Designing a nanobody against a MIP18 family-like domain

The target is a bacterial MIP18 family-like domain-containing protein: MDLKDKVIERLKTVIDAETGMDVISMRLIKDLMITNESKVSFKFRPSSSVCPLVFPLAFKIQKAVKEIEEVKELKMVVTDHQMSEELNNLLRAD

The starting nanobody, numbered sequentially along its chain rather than by an antibody scheme: QVQLVESGGGLVQPGGSLRLSCAASGFSFPIFLFAWFRQAPGKEREGVSWLVITRRKMTYVDSVKDRFTISRHNANNTVYLQMNMLKPEDTAIYYCAALTTPDLDSGVFFLFYWGQGTQVTVSS

Computed backbone of the complex, before any changes:
Amino acid sequence: MDLKDKVIERLKTVIDAETGMDVISMRLIKDLMITNESKVSFKFRPSSSVCPLVFPLAFKIQKAVKEIEEVKELKMVVTDHQMSEELNNLLRAD
Amino acid sequence: QVQLVESGGGLVQPGGSLRLSCAASGFSFPIFLFAWFRQAPGKEREGVSWLVITRRKMTYVDSVKDRFTISRHNANNTVYLQMNMLKPEDTAIYYCAALTTPDLDSGVFFLFYWGQGTQVTVSS
């Protein structure tokens, strides 16, 4: 299983608490890219532009991908949310 | 039991001021972020202002910048929204929310929203 498939399978375990559906099935993960078999990047586009549940979900997504052993670097950007700038600052700070 | 109670709304003339309060109680973990939202009739709920406690960073949407001030009293977990130079377009039900975490690195967060809201009406 290559790294892209591992990322997708791991993200299928991340459930949006409001819908009970995983983030892959809800198409919240955009532009997923693997570079040098170890660098992961994607956009996270929340289903709501205002709901504060974006915070716990974004951290769950980040944690799930970072737990994959082969992942050496993750660039995740939250888009299309009123609080995206603040959330992105927090996600970069770890 | 966790509670968020909004208060301080009312009817005010354009150019007037109101101070909203959100009393937060019953939390098991430190509050990381407070946020104020509002919902006008026929519109989606929107964020207005939020405060990240650990960074003491206050953020405002452009439509309220320089008119609204978010603040917090450390001792009692009460958040305020001072609203000055109020306009008819500020008319809405105002809500607060709080996000807590035992440890930011844990990725574990508890979100608490909304109280009943408090009505702000700006009309002559």

All structures and binding outcomes here are computed predictions, not measurements.

1. What happens when F109L replaces an aromatic ring in the nanobody's CDR3 with leucine? The design is predicted to bind more weakly, so the starting sequence remains the working design. F109 lies against the target's helical residues P56 and F59, whereas the mutant cannot be placed reliably. With the loop arranged as it is, leucine may cover that nonpolar surface less well.

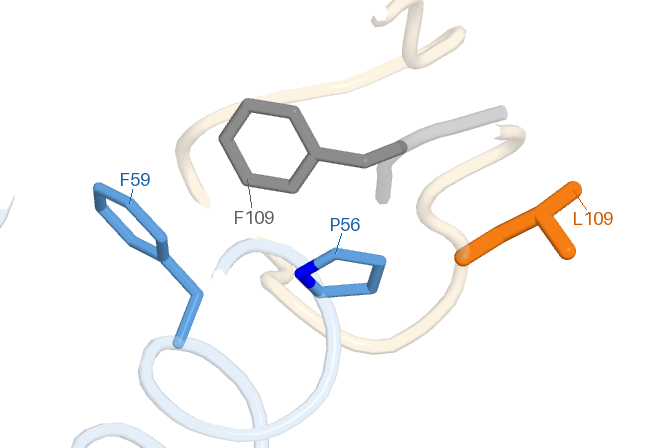
F109L beside the target's P56 and F59, with the old side chain in gray, the new one in orange and target residues in blue. The close-ups each come from a single predicted structure, whose polar contacts are dashed; the text goes by what most predictions agree on, which may be fewer bonds.

2. How does G107N, which adds a polar side chain to CDR3, affect binding? Predicted binding is weaker, and the mutation is dropped. G107 only grazes the target's F59, and with asparagine the binding position becomes uncertain. The loop may need glycine's flexibility or small size, though so light a contact cannot establish that.

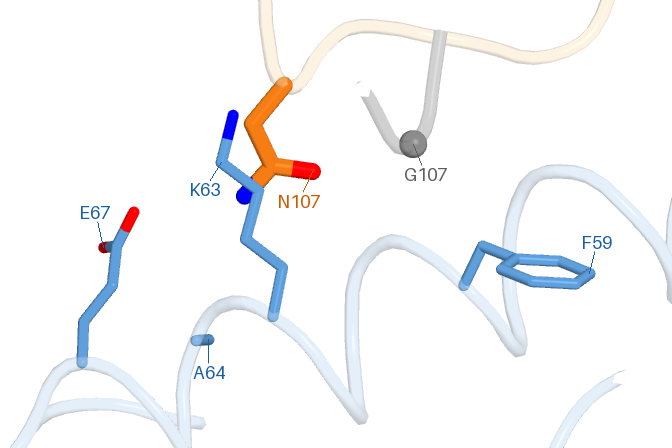
G107N with the target's F59, K63, A64 and E67.

3. What does L33T do in CDR1? It is predicted to make the nanobody bind more weakly and is not kept. L33 rests on the target's F55, while the threonine version finds no dependable placement. A shorter, more polar side chain is plausibly a poorer partner for that ring.

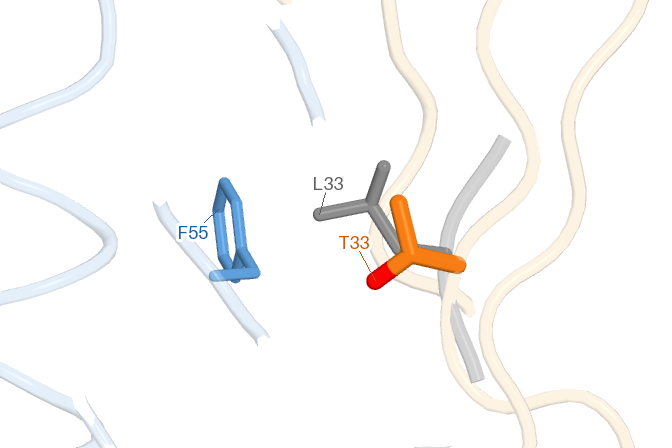
L33T with the target's F55.

4. What follows from putting proline into CDR3 with L111P? Predicted binding is about the same, and the working design stays. L111 touches the target's P52 and L53, but the mutant's placement is uncertain, so it is unclear whether proline preserves those contacts or why the outcome changes so little.

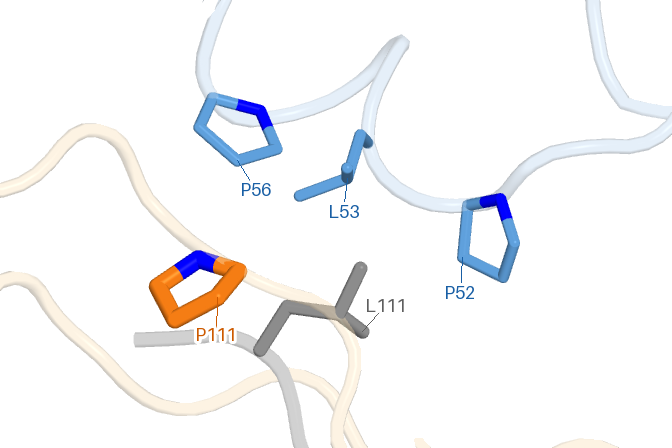
L111P with the target's P52, L53 and P56.

5. How does the nanobody respond to a positive charge in CDR3, introduced by L104K? It is predicted to bind about as tightly as before, and the mutation is not adopted. L104 just brushes the target's F59, and lysine makes no lasting contact. The nanobody shifts, bringing its F110 onto the target's F59 while its L111 leaves the target's P52 and L53. These changes may roughly cancel.

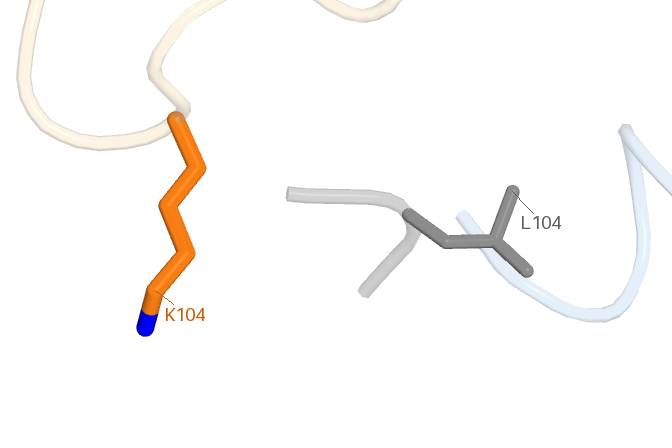
L104K, with no target residue close enough to be drawn.

6. What if three CDR3 phenylalanines shrink together, through F109L, F110A and F112V? This design is predicted to bind more tightly and becomes the working design. Neither F110 nor F112 has a steady contact beforehand, but A110 now meets the target's F55 and F59, and V112 meets its P52, L53 and P56. L109 keeps the target's F59 and gives up P56. As the nanobody repositions, its L33 moves from the target's F55 to E86, its V52 largely leaves the target's E86, and its L111 leaves the target's P52. Smaller side chains may let the loop settle against the nonpolar helical surface. No single mutation can take the credit, and the weaker prediction for F109L alone shows that context matters.

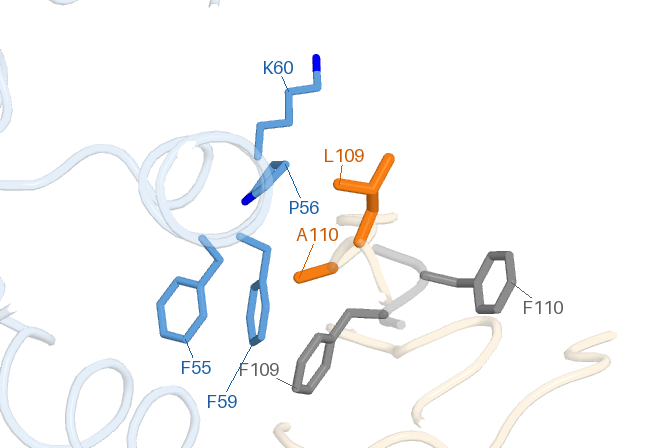
F109L and F110A with the target's F55, P56, F59 and K60.

7. What is the effect of V108W, a large aromatic substitution in CDR3? The prediction is for weaker binding, so valine stays. V108 has no persistent target contact, and the tryptophan version has no trustworthy placement. Lost contacts at this position cannot explain the result, although the added bulk may disturb the loop.

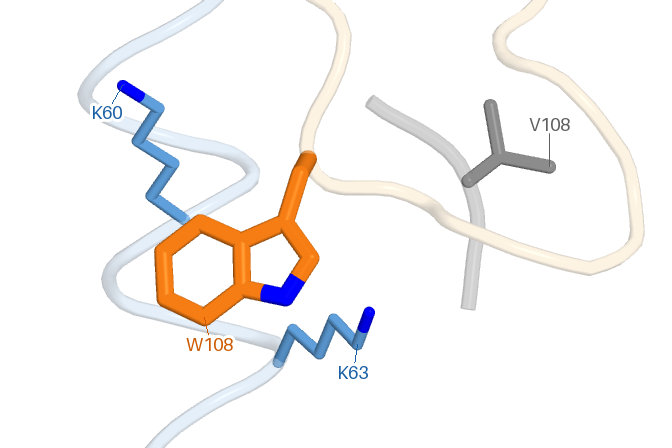
V108W with the target's K60 and K63.

8. How does V52R in CDR2 change things? The nanobody is predicted to bind far more tightly, and this becomes the working design. V52 scarcely reaches the target's E86, whereas arginine lies against it. The nanobody's F32 also gains contact with that glutamate, although its K57 loses a salt bridge to it and its V112 leaves the target's P56. A long side chain with a broad, positively charged tip plausibly suits this acidic spot, even though no salt bridge from R52 is evident.

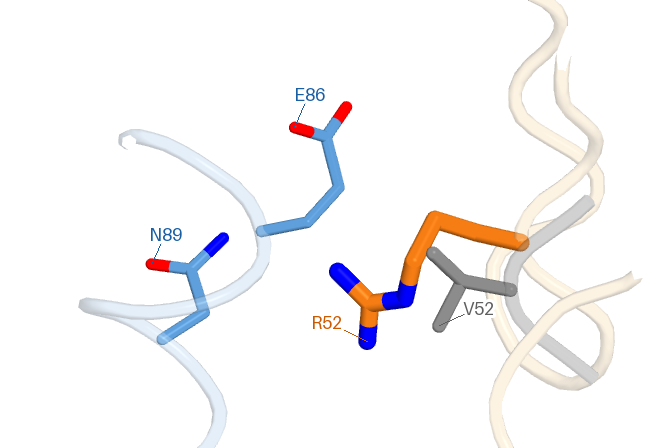
V52R with the target's E86 and N89.

9. What comes of L99I, which moves a side-chain branch in CDR3? Much tighter binding is predicted, and the mutation joins the working design. Both residues contact the target's F55, but with isoleucine the nanobody's F32 also reaches that ring and its L104 settles on the target's F59. Branching nearer the backbone may position the surrounding loops better without sacrificing nonpolar bulk.

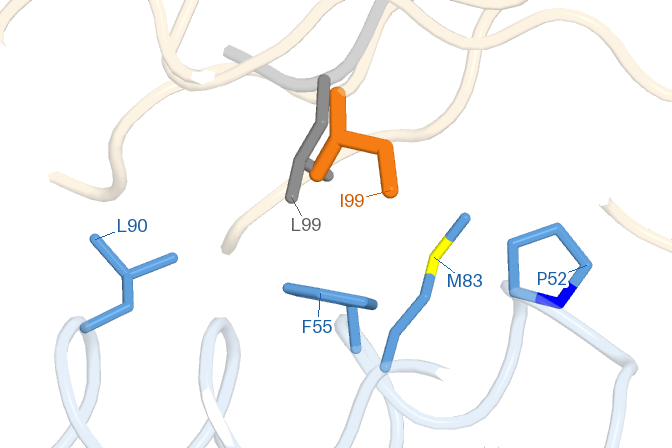
L99I with the target's P52, F55, M83 and L90.

10. How do P102T, L109H and A110V fare together in CDR3? They are predicted to bind more weakly as a set and are left behind. P102 contacts the target's F59 and L90, and L109 its F59 and K60, but neither polar replacement holds a contact. V110 keeps the target's F55 and F59 and adds P56. The nanobody's T101 and V108 gain the target's L90 and F59, respectively, while its L104 loses the target's F59 and D94. Lost nonpolar contact probably outweighs the gains, though the mutations' effects cannot be separated.

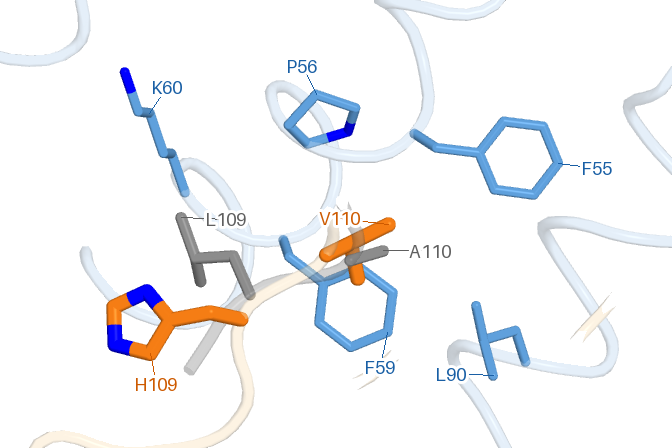
A110V and L109H with the target's F55, P56, F59, K60 and L90.

11. What happens when R52M puts a long, neutral side chain in CDR2? The design is predicted to bind far more weakly, so arginine is retained. Methionine still lies against the target's E86, so the contacts alone do not explain the drop. Reach appears insufficient, and arginine's charged, hydrogen-bonding tip probably matters beside the glutamate.

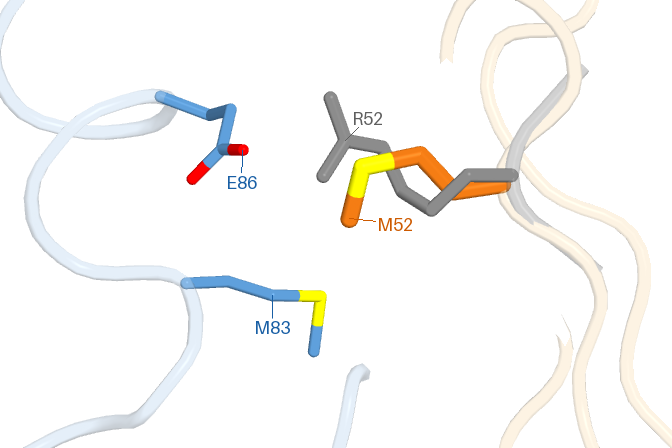
R52M with the target's M83 and E86.

12. What results from combining L33Y in CDR1 with I99V and A110F in CDR3? Predicted binding is much weaker, and none is kept. In the working design, L33 touches the target's E86, I99 its F55, and A110 its F55 and F59. The mutant cannot be positioned with confidence. The new rings may crowd the interface while valine underfills its site, but any of the three could be responsible.

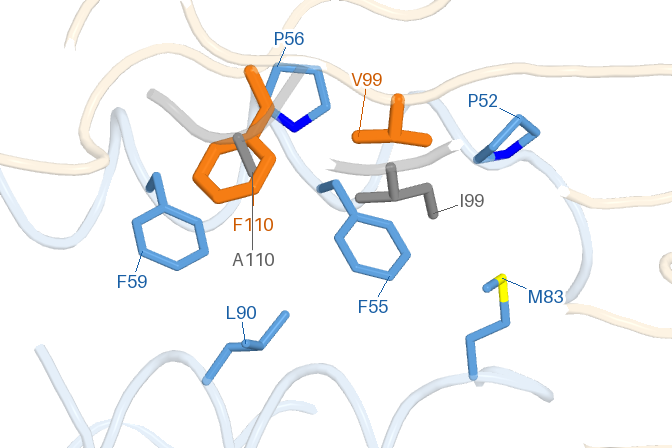
A110F and I99V with the target's P52, F55, P56, F59, M83 and L90.

13. How does a design with F32W, R52Y and L109M, one mutation in each CDR, compare? It is predicted to bind far more weakly, leaving the working design unchanged. F32 spans the target's F55, E86 and L90, R52 adjoins its E86, and L109 touches its F59 and K60. No reliable arrangement emerges for the mutant. Losing arginine is a plausible cause, given R52M, but the other mutations may contribute.

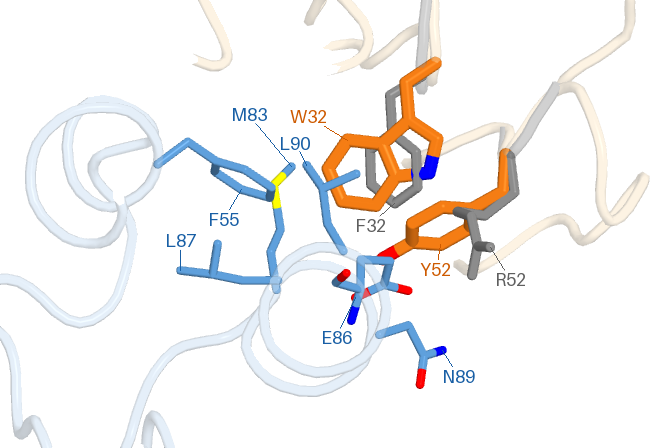
F32W and R52Y with the target's F55, M83, E86, L87, N89 and L90.

14. What about F32V and F34M in CDR1, together with R52L in CDR2? Far weaker binding is predicted, and the set is discarded. V32 retains the target's F55 and L90 but loses E86, L52 still touches the target's E86, and position 34 makes no steady contact either way. The nanobody shifts: its L33 trades the target's E86 for P52 and M83, its framework F37 trades the target's M83 for L53, and its E44 loses a hydrogen bond to the target's S48. Removing both the ring and the charge may loosen the fit around the target's E86, though their shares are unknown.

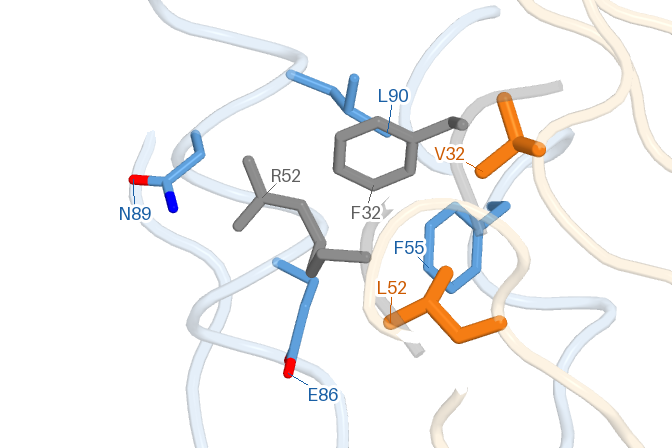
F32V and R52L with the target's F55, E86, N89 and L90.

15. What do R52K in CDR2 and T101S and V112K in CDR3 do together? The nanobody is predicted to bind much more weakly, and the working design stands. K52 leaves the target's E86 and only skims N89. S101 loses threonine's faint contact with the target's L90, and K112 loses valine's hold on the target's P52 and L53. The nanobody's F32 also leaves the target's F55 and E86, and its L104 leaves the target's D94. Lysine may be a poor stand-in for arginine, or a poor match for the nonpolar patch that V112 covers, or both.

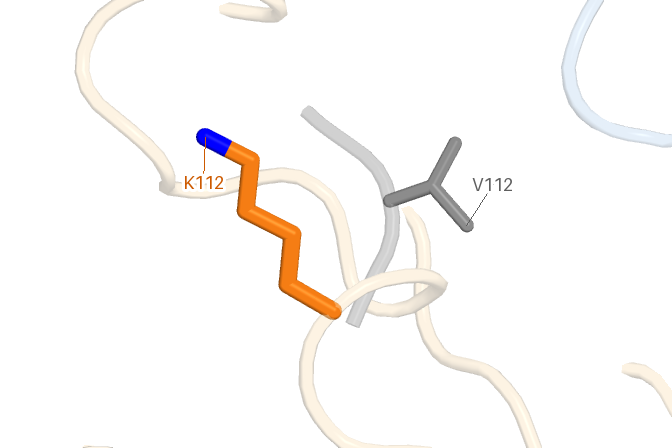
V112K, with no target residue close enough to be drawn.

16. What happens when F32G removes a CDR1 side chain altogether? Predicted binding becomes far weaker, so phenylalanine stays. Glycine keeps none of the ring's contacts with the target's F55, E86 and L90. The nanobody's L33, R52 and L104 gain the target's M83, N89 and Q62, respectively, but its F37, L104 and V112 lose the target's M83, F59 and L53. The ring appears to link two helical surfaces and steady the wider interface.

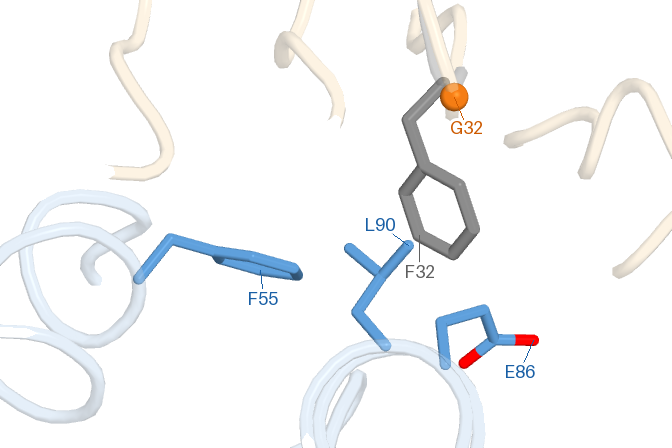
F32G with the target's F55, E86 and L90.

17. How does L33Y in CDR1 behave on its own? It is predicted to make binding much weaker and is not carried forward. Tyrosine keeps leucine's contact with the target's E86 and adds L90. However, the nanobody's F32 and R52 both lose the target's E86, and its F37 loses the target's M83. The larger ring seems to gain its contact by displacing useful neighbors.

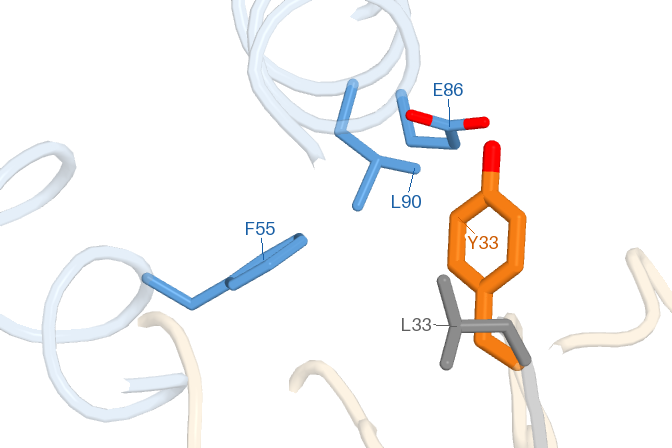
L33Y with the target's F55, E86 and L90.

18. What is the combined effect of L33R in CDR1, T59S in CDR2 and I99L in CDR3? This design is predicted to bind far more weakly and is set aside. Beforehand, L33 contacts the target's E86, T59 grazes it, and I99 rests on the target's F55. Afterward, the nanobody's placement is unresolved. I99L reverses a favorable mutation, and arginine may crowd position 33 despite the nearby negative charge, but neither effect is isolated here.

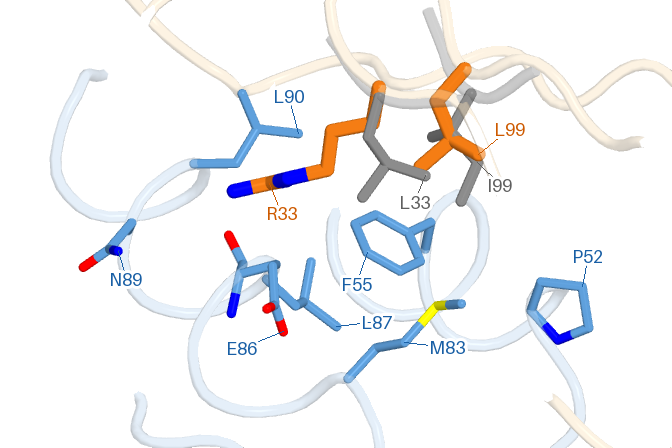
L33R and I99L with the target's P52, F55, M83, E86, L87, N89 and L90.

19. What does L104I do in CDR3? Predicted binding is essentially unchanged, and the working design keeps leucine. Both side chains contact the target's F59 and D94, suggesting that this position is less sensitive to branching than position 99.

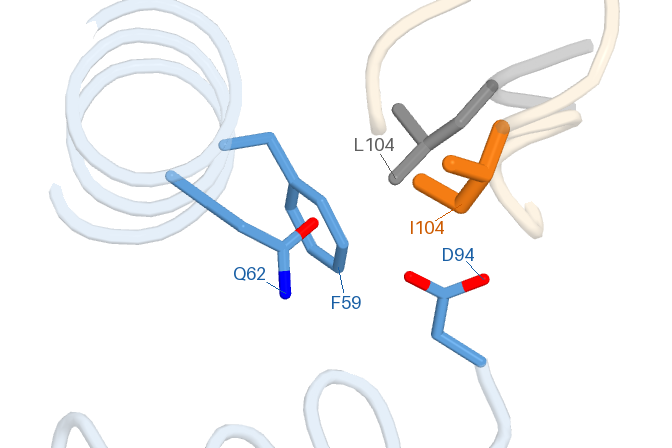
L104I with the target's F59, Q62 and D94.

The best design overall is the one from design 9, carrying V52R, L99I, F109L, F110A and F112V. Its modelled interface is confident, and it is predicted to bind far more tightly than the starting nanobody.

Its sequence is: QVQLVESGGGLVQPGGSLRLSCAASGFSFPIFLFAWFRQAPGKEREGVSWLRITRRKMTYVDSVKDRFTISRHNANNTVYLQMNMLKPEDTAIYYCAAITTPDLDSGVLALVYWGQGTQVTVSS

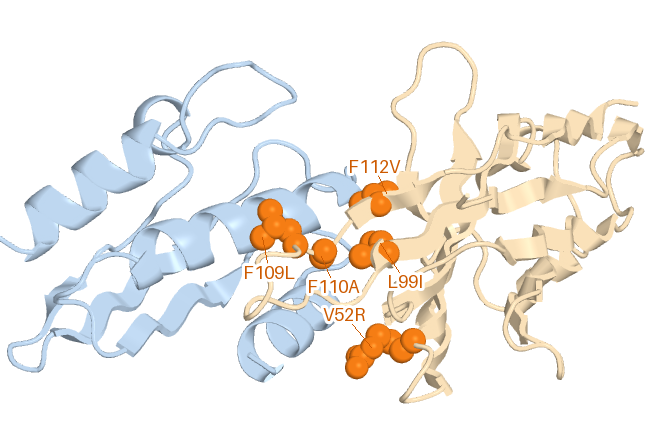
The final complex, with the target in pale blue, the nanobody in pale orange and side chains that differ from the start as orange spheres.

The predictions favor a binder that covers the target's nonpolar helical surface with well-fitted nonpolar side chains. In this nanobody, that means isoleucine at 99 against the target's F55 and phenylalanine at 32 across its F55, E86 and L90. The compact CDR3 combination of L109, A110 and V112 covers the target's F59, F55, P52 and L53, joined at F59 by the nanobody's P102 and either leucine or isoleucine at 104. Beside the target's acidic E86, the predictions favor arginine at nanobody position 52 and leucine at 33.

Other nanobody residues support the modelled interface, though none is varied here. F37 and W114 touch the target's P52, and W50 lies along the target's Q82, M83 and E86, hydrogen bonding to E86. E44 and the backbone of G47 hydrogen bond to the target's S48 and Q82, respectively, and K57 forms a salt bridge with the target's E85.

The predictions argue against removing the nanobody's ring at 32, replacing its arginine at 52, or adding a large ring at 33 or 108. Threonine at 33 and asparagine at 107 also fare poorly in the starting design. With less certainty, because the mutations occur in groups, they disfavor polar or charged residues at 102, 109 and 112 and a return to phenylalanine at 110. Throughout, they favor side chains that fit while leaving their neighbors' contacts intact.